Interviewer: The target is the polyhydroxyalkanoic acid system protein from Bdellovibrionales.

Target sequence: MPKFTIDHSSNHSAEEAYKKIKEFLSNDQDIRRFDPKIQCSFDDSAKCANLKGSQFKADMAVAAAGAGSKVSVTVDLPLMLTPFKGKVTETLQRKLAKYLG

Starting nanobody, numbered sequentially along the chain: QVQLQESGGGLVQAGGSLRLSCTTSGFISSDAVMSWFRQAPGEEREFVGAIRVRDGKTDYADSVEGRFTISRDNAKNTFYLQMNSLKTEDTAVYYCARIDPDSKPDLNWRDLAVWGQGTQVTVSS

Designer: All structures and outcomes here are computed, so experiments might show something different.

Interviewer: What does V33W do in the binder's CDR1?

Designer: It is predicted to impair binding. The valine rests against target M80 and P83, while the tryptophan variant cannot be placed reliably. The large ring may not fit there, and the starting design remains the incumbent.

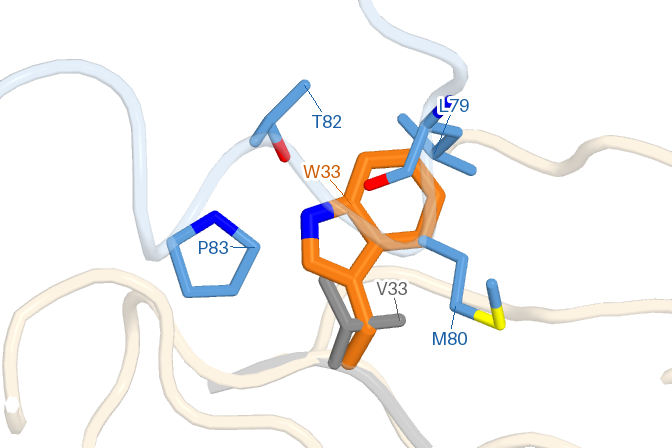
V33W laid onto the earlier pose, with the old side chain gray, the new one orange, and target L79, M80, T82 and P83 blue. Here and below, any dashes link polar atoms that lie close in one sampled model; the text follows the consensus of the predictions, so the two can differ.

Interviewer: And S103R/L107F/L112Y in CDR3?

Designer: The predicted effect is negative. In the incumbent, binder S103 and L112 lie against target F84, S103 makes a backbone hydrogen bond to target K87, and binder L107 grazes target F34. All three side chains grow, but without a dependable pose, none can be singled out.

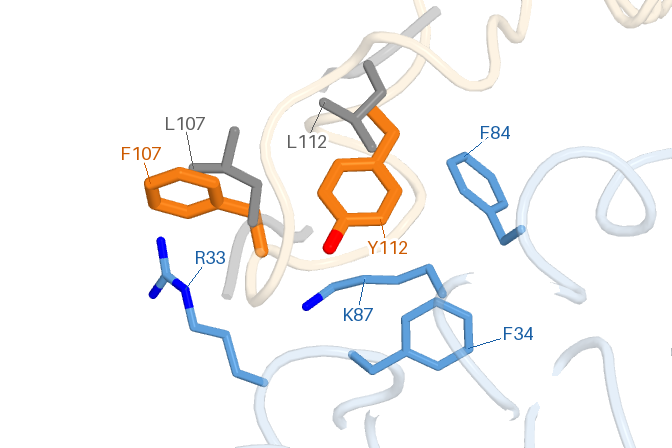
L107F and L112Y near target R33, F34, F84 and K87.

Interviewer: What about I99W, also in CDR3?

Designer: It is predicted to improve binding greatly and becomes the incumbent. Isoleucine touches target M80, P83 and F84, and tryptophan exchanges P83 for L81. Its broad ring plausibly fills this hydrophobic patch better. Binder L107 and W109 also gain main-chain hydrogen bonds with the backbone of target F34, and binder V33 reaches target L79. In return, binder A50 leaves target M80, and W109 leaves target L81.

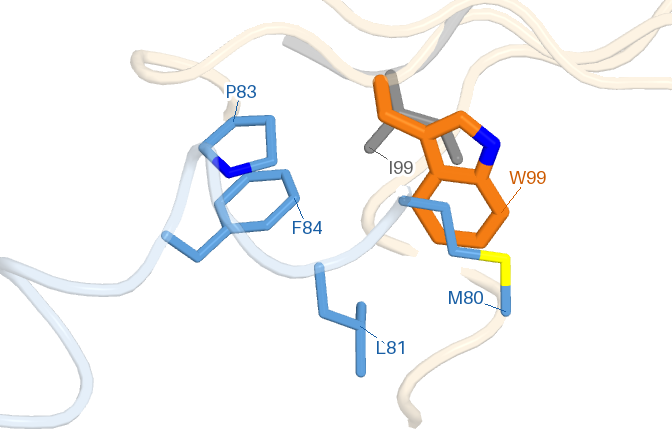
I99W with target M80, L81, P83 and F84.

Interviewer: How does I28F/L107V/L112Y fare on that background?

Designer: It underperforms badly in silico. Beforehand, binder I28 in CDR1 has no lasting contact, L107 bonds to the backbone of target F34, and binder L112 meets target F34 and F84. The variant has no trustworthy pose. L112Y has now appeared in two losing combinations, which raises suspicion without isolating it.

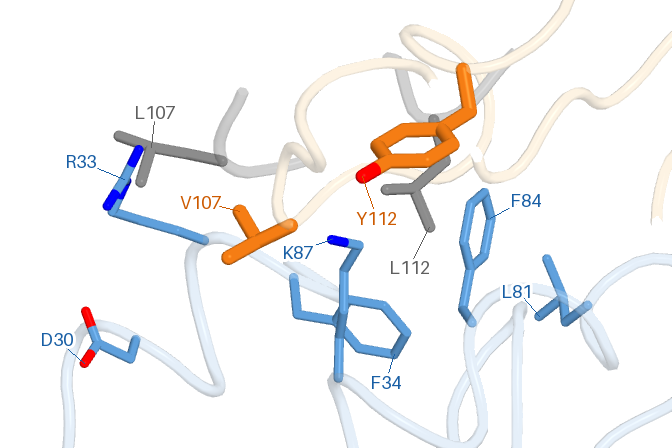
L107V and L112Y near target R33, F34, L81 and F84.

Interviewer: What happens with L112I alone?

Designer: It is predicted to be harmful. Isoleucine keeps leucine's contacts with target F34 and F84, but binder W109 loses target M80. Branching closer to the backbone may shift the neighboring packing, and leucine stays.

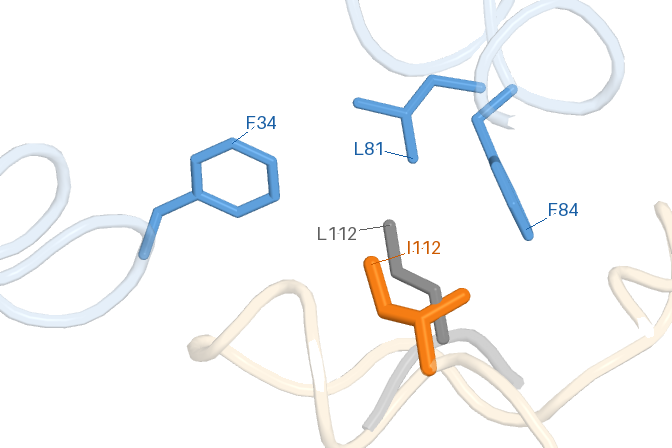
L112I with target F34, L81 and F84.

Interviewer: And W99V?

Designer: The predicted effect is strongly negative. Tryptophan spans target M80, L81 and F84, whereas the valine variant finds no convincing placement. Valine is hydrophobic too, but probably too small to cover that surface.

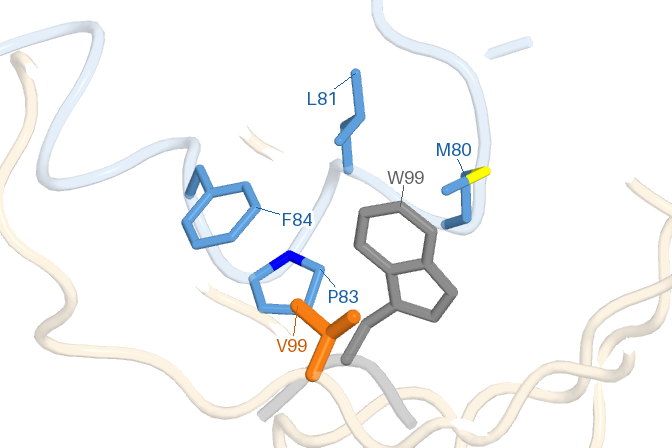
W99V with target M80, L81, P83 and F84.

Interviewer: What about W99R?

Designer: This is also predicted to impair binding severely, and its pose is uncertain. Arginine has length, but it would put a charge against target M80, L81 and F84, which likely prefer a broad nonpolar face. The incumbent keeps W99.

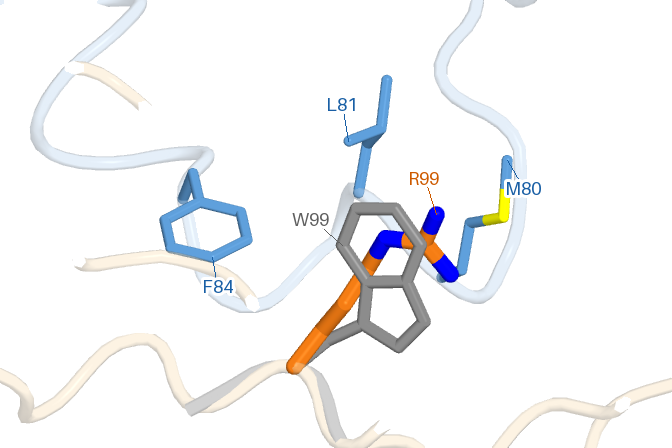
W99R laid onto the earlier pose, beside target M80, L81 and F84.

Interviewer: What comes of I51R/N108R/R110E?

Designer: It outperforms the incumbent in silico, and all three substitutions carry forward. Binder position 51 in CDR2 goes from no stable contact to brushing target L79. In CDR3, position 108 trades a hydrogen bond to the backbone of target R33 for packing against target P36, while 110 stays unengaged. The backbone hydrogen bond to target K87 passes from binder S103 to K104, and binder W109 now packs against target S54 instead of hydrogen bonding to it. No single substitution can take the credit.

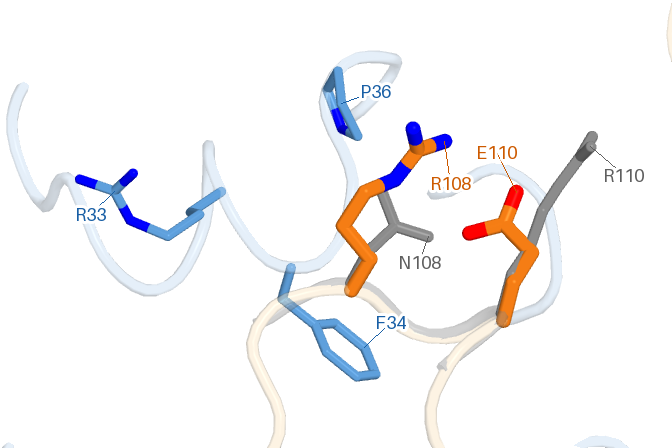
N108R and R110E near target R33, F34 and P36.

Interviewer: And A50L/T58F/D102F?

Designer: It is predicted to be very harmful. Binder A50 and T58 in CDR2 only skim target L79, and D102 in CDR3 skims target F84 and K87. Larger hydrophobic groups might crowd these margins, but the variant's placement is too uncertain to tell.

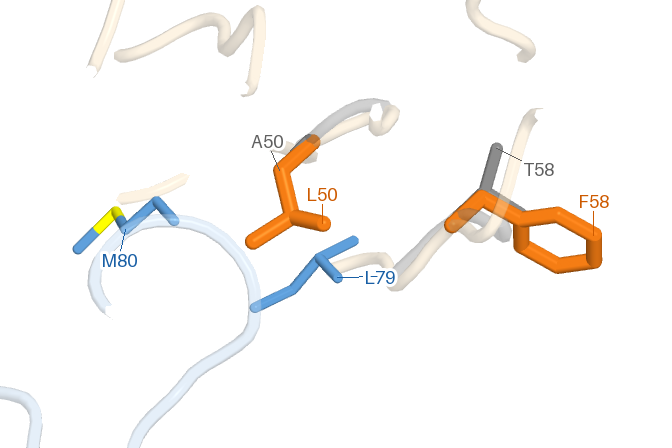
A50L and T58F laid onto the earlier pose, near target L79 and M80.

Interviewer: How about W99Y/D100K/L107R?

Designer: It underperforms by a wide margin in silico. Tyrosine retains target M80, L81 and F84, and binder position 100 remains peripheral. However, position 107 loses its backbone bond with target F34. Binder P101, K104 and W109 also lose their holds on target P83, K87 and D35, respectively. Extra positive charge near target R33 and K87 could contribute, though the three effects cannot be separated.

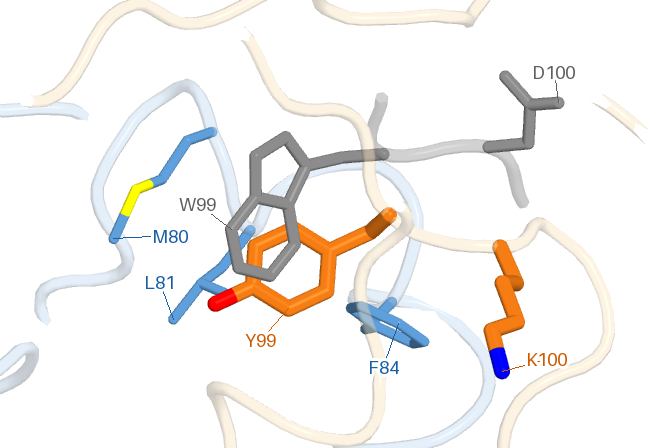
W99Y and D100K with target M80, L81 and F84.

Interviewer: What does D106N do in CDR3?

Designer: It is predicted to be harmless but brings no clear gain, so the incumbent stays. The aspartate's salt bridge with target K87 dwindles to a glancing contact with neutral asparagine. That suggests the charge pair adds little overall, perhaps because water competes for both partners.

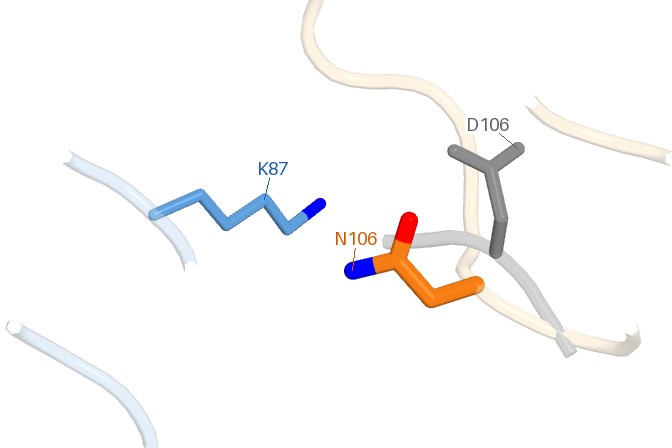
D106N beside target K87.

Interviewer: And D31Y/L107F/W109Y?

Designer: A large negative effect is predicted. Binder position 31 in CDR1 grazes target P83 either way, while 107 loses its backbone bond with target F34. Tyrosine at binder 109 keeps target F34 and Q55 and gains L81, but gives up D35, S54 and M80. The bond from binder K104 to target K87 also goes. The smaller ring may cover this area less well, although it is not tested alone.

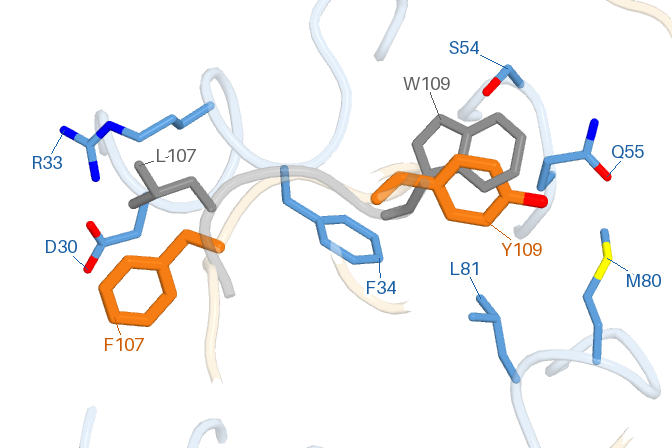
W109Y and L107F with target R33, F34, S54, Q55, M80 and L81.

Interviewer: What does W99V do now that the incumbent carries I51R/N108R/R110E?

Designer: Again it is predicted to impair binding greatly. This time there is a pose to read: valine touches target P83 and F84 but misses M80 and L81. Binder F47 in the framework loses target M80, binder K104 loses its bond to target K87, and binder W109 reverts to hydrogen bonding with target S54. This supports the idea that tryptophan's bulk organizes the surrounding interface.

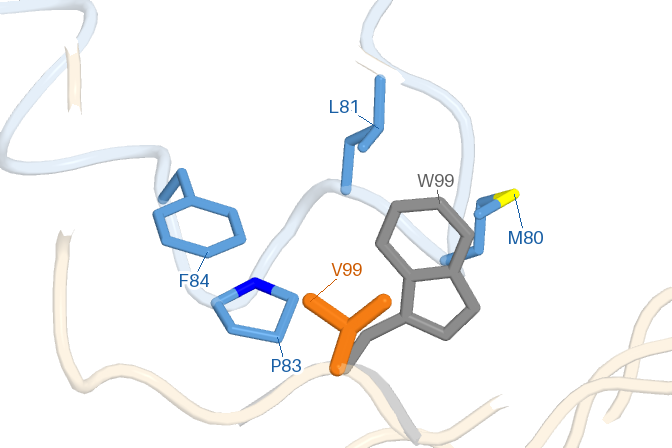
W99V beside target M80, L81, P83 and F84.

Interviewer: How does V33F fare?

Designer: It underperforms heavily in silico. Phenylalanine touches target L79, M80 and P83, just as valine does, yet binder R52, W99 and K104 lose their contacts with target L79, F84 and K87, respectively. Together with V33W, this suggests that a bulky ring here pushes its neighbors off the target.

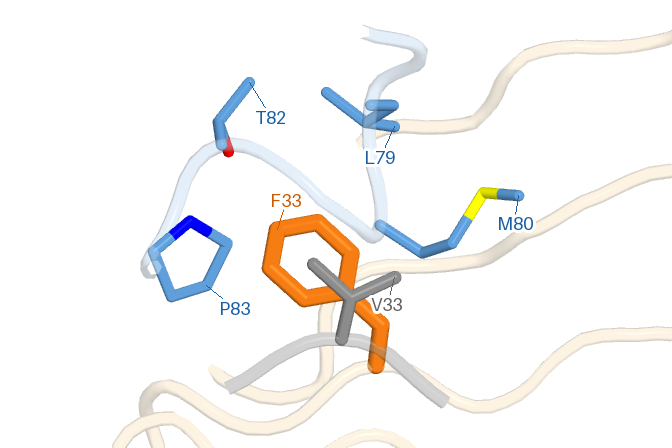
V33F with target L79, M80, T82 and P83.

Interviewer: What about P101L/P105D/W109S in CDR3?

Designer: It is predicted to be highly harmful. In the incumbent, P101 rests on target P83, P105 brushes target K87, and W109 spreads across target F34, D35, S54, Q55 and M80. No reliable pose emerges for the variant. Serine removes a large packing surface, and replacing the prolines may loosen the loop, so either could matter.

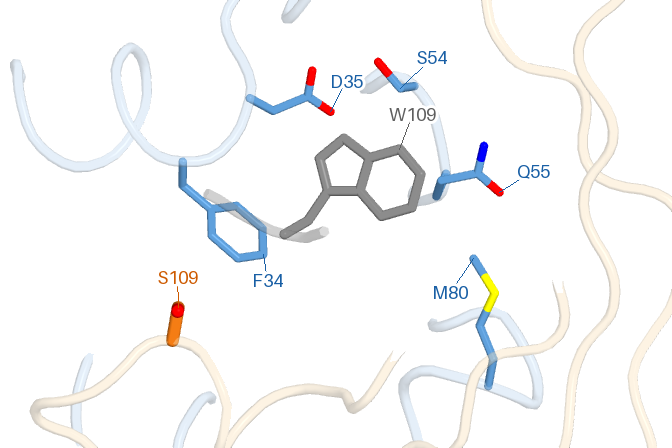
W109S laid onto the earlier pose, with target F34, D35, S54, Q55 and M80.

Interviewer: And M34V/S103W/D106N in the binder?

Designer: The predicted effect is positive, making this the incumbent. Binder position 34 in CDR1 has no persistent contact before or after. Binder S103 has none by this stage either, but tryptophan there lies against target F34, F84 and K87. Binder position 106 swaps its salt bridge with target K87 for a hydrogen bond to target R33. Meanwhile, binder K104 loses its bond to K87, and binder W109 leaves target M80. The added aromatic packing is a plausible cause, since D106N alone is neutral, but S103W is never isolated.

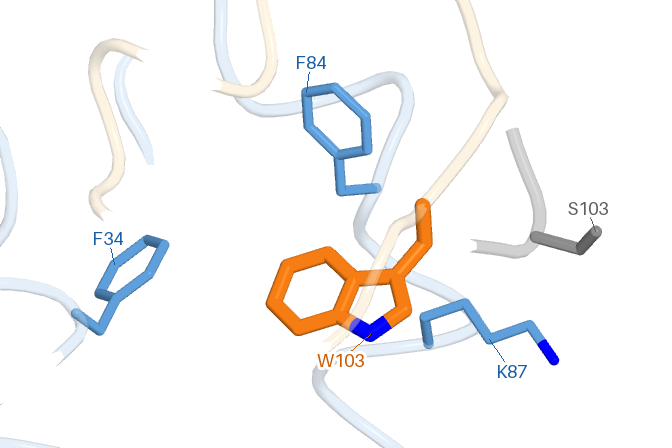
S103W with the old binder laid onto the new pose, beside target F34, F84 and K87.

Interviewer: What does D100I do?

Designer: It is predicted to impair binding sharply. This CDR3 aspartate only grazes target P83 and F84, and isoleucine still grazes F84. The contacts do not explain so large a loss.

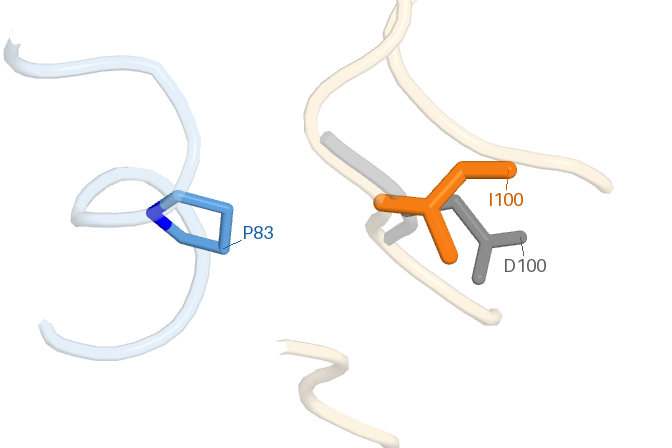
D100I near target P83.

Interviewer: Which design is best overall?

Designer: The one carrying M34V/I51R/I99W/S103W/D106N/N108R/R110E. It far outperforms the start in silico, with moderate confidence in its predicted interface.

Final sequence: QVQLQESGGGLVQAGGSLRLSCTTSGFISSDAVVSWFRQAPGEEREFVGARRVRDGKTDYADSVEGRFTISRDNAKNTFYLQMNSLKTEDTAVYYCARWDPDWKPNLRWEDLAVWGQGTQVTVSS

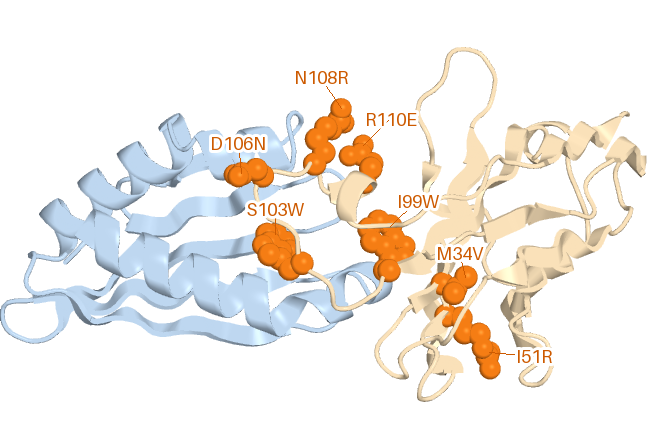
The whole final complex, with the target pale blue, the binder pale orange, and side chains that differ from the start as orange spheres.

Interviewer: What does this target want from a binder?

Designer: The predictions favor broad aromatic coverage of target F34 and the helical patch of L79, M80, L81, P83 and F84. Tryptophan at binder 99 has the clearest support, while W103 and W109 are supported only through combined substitutions. Around them, the favored binder has a compact valine at 33, leucine at 112 and proline against target P83, with framework F37 and F47 against target M80.

Polar contacts complete the modelled interface: binder W109 pairs with the backbone of target F34, binder E44 with target K37, and binder N106 with target R33. The salt bridge to target K87 appears dispensable.

The predictions argue against small or charged residues at binder 99, aromatic rings at 33, and isoleucine at 112 or 100, even though D100 makes little contact. Every combination replacing binder L107 or W109 also loses, so the predictions favor keeping both.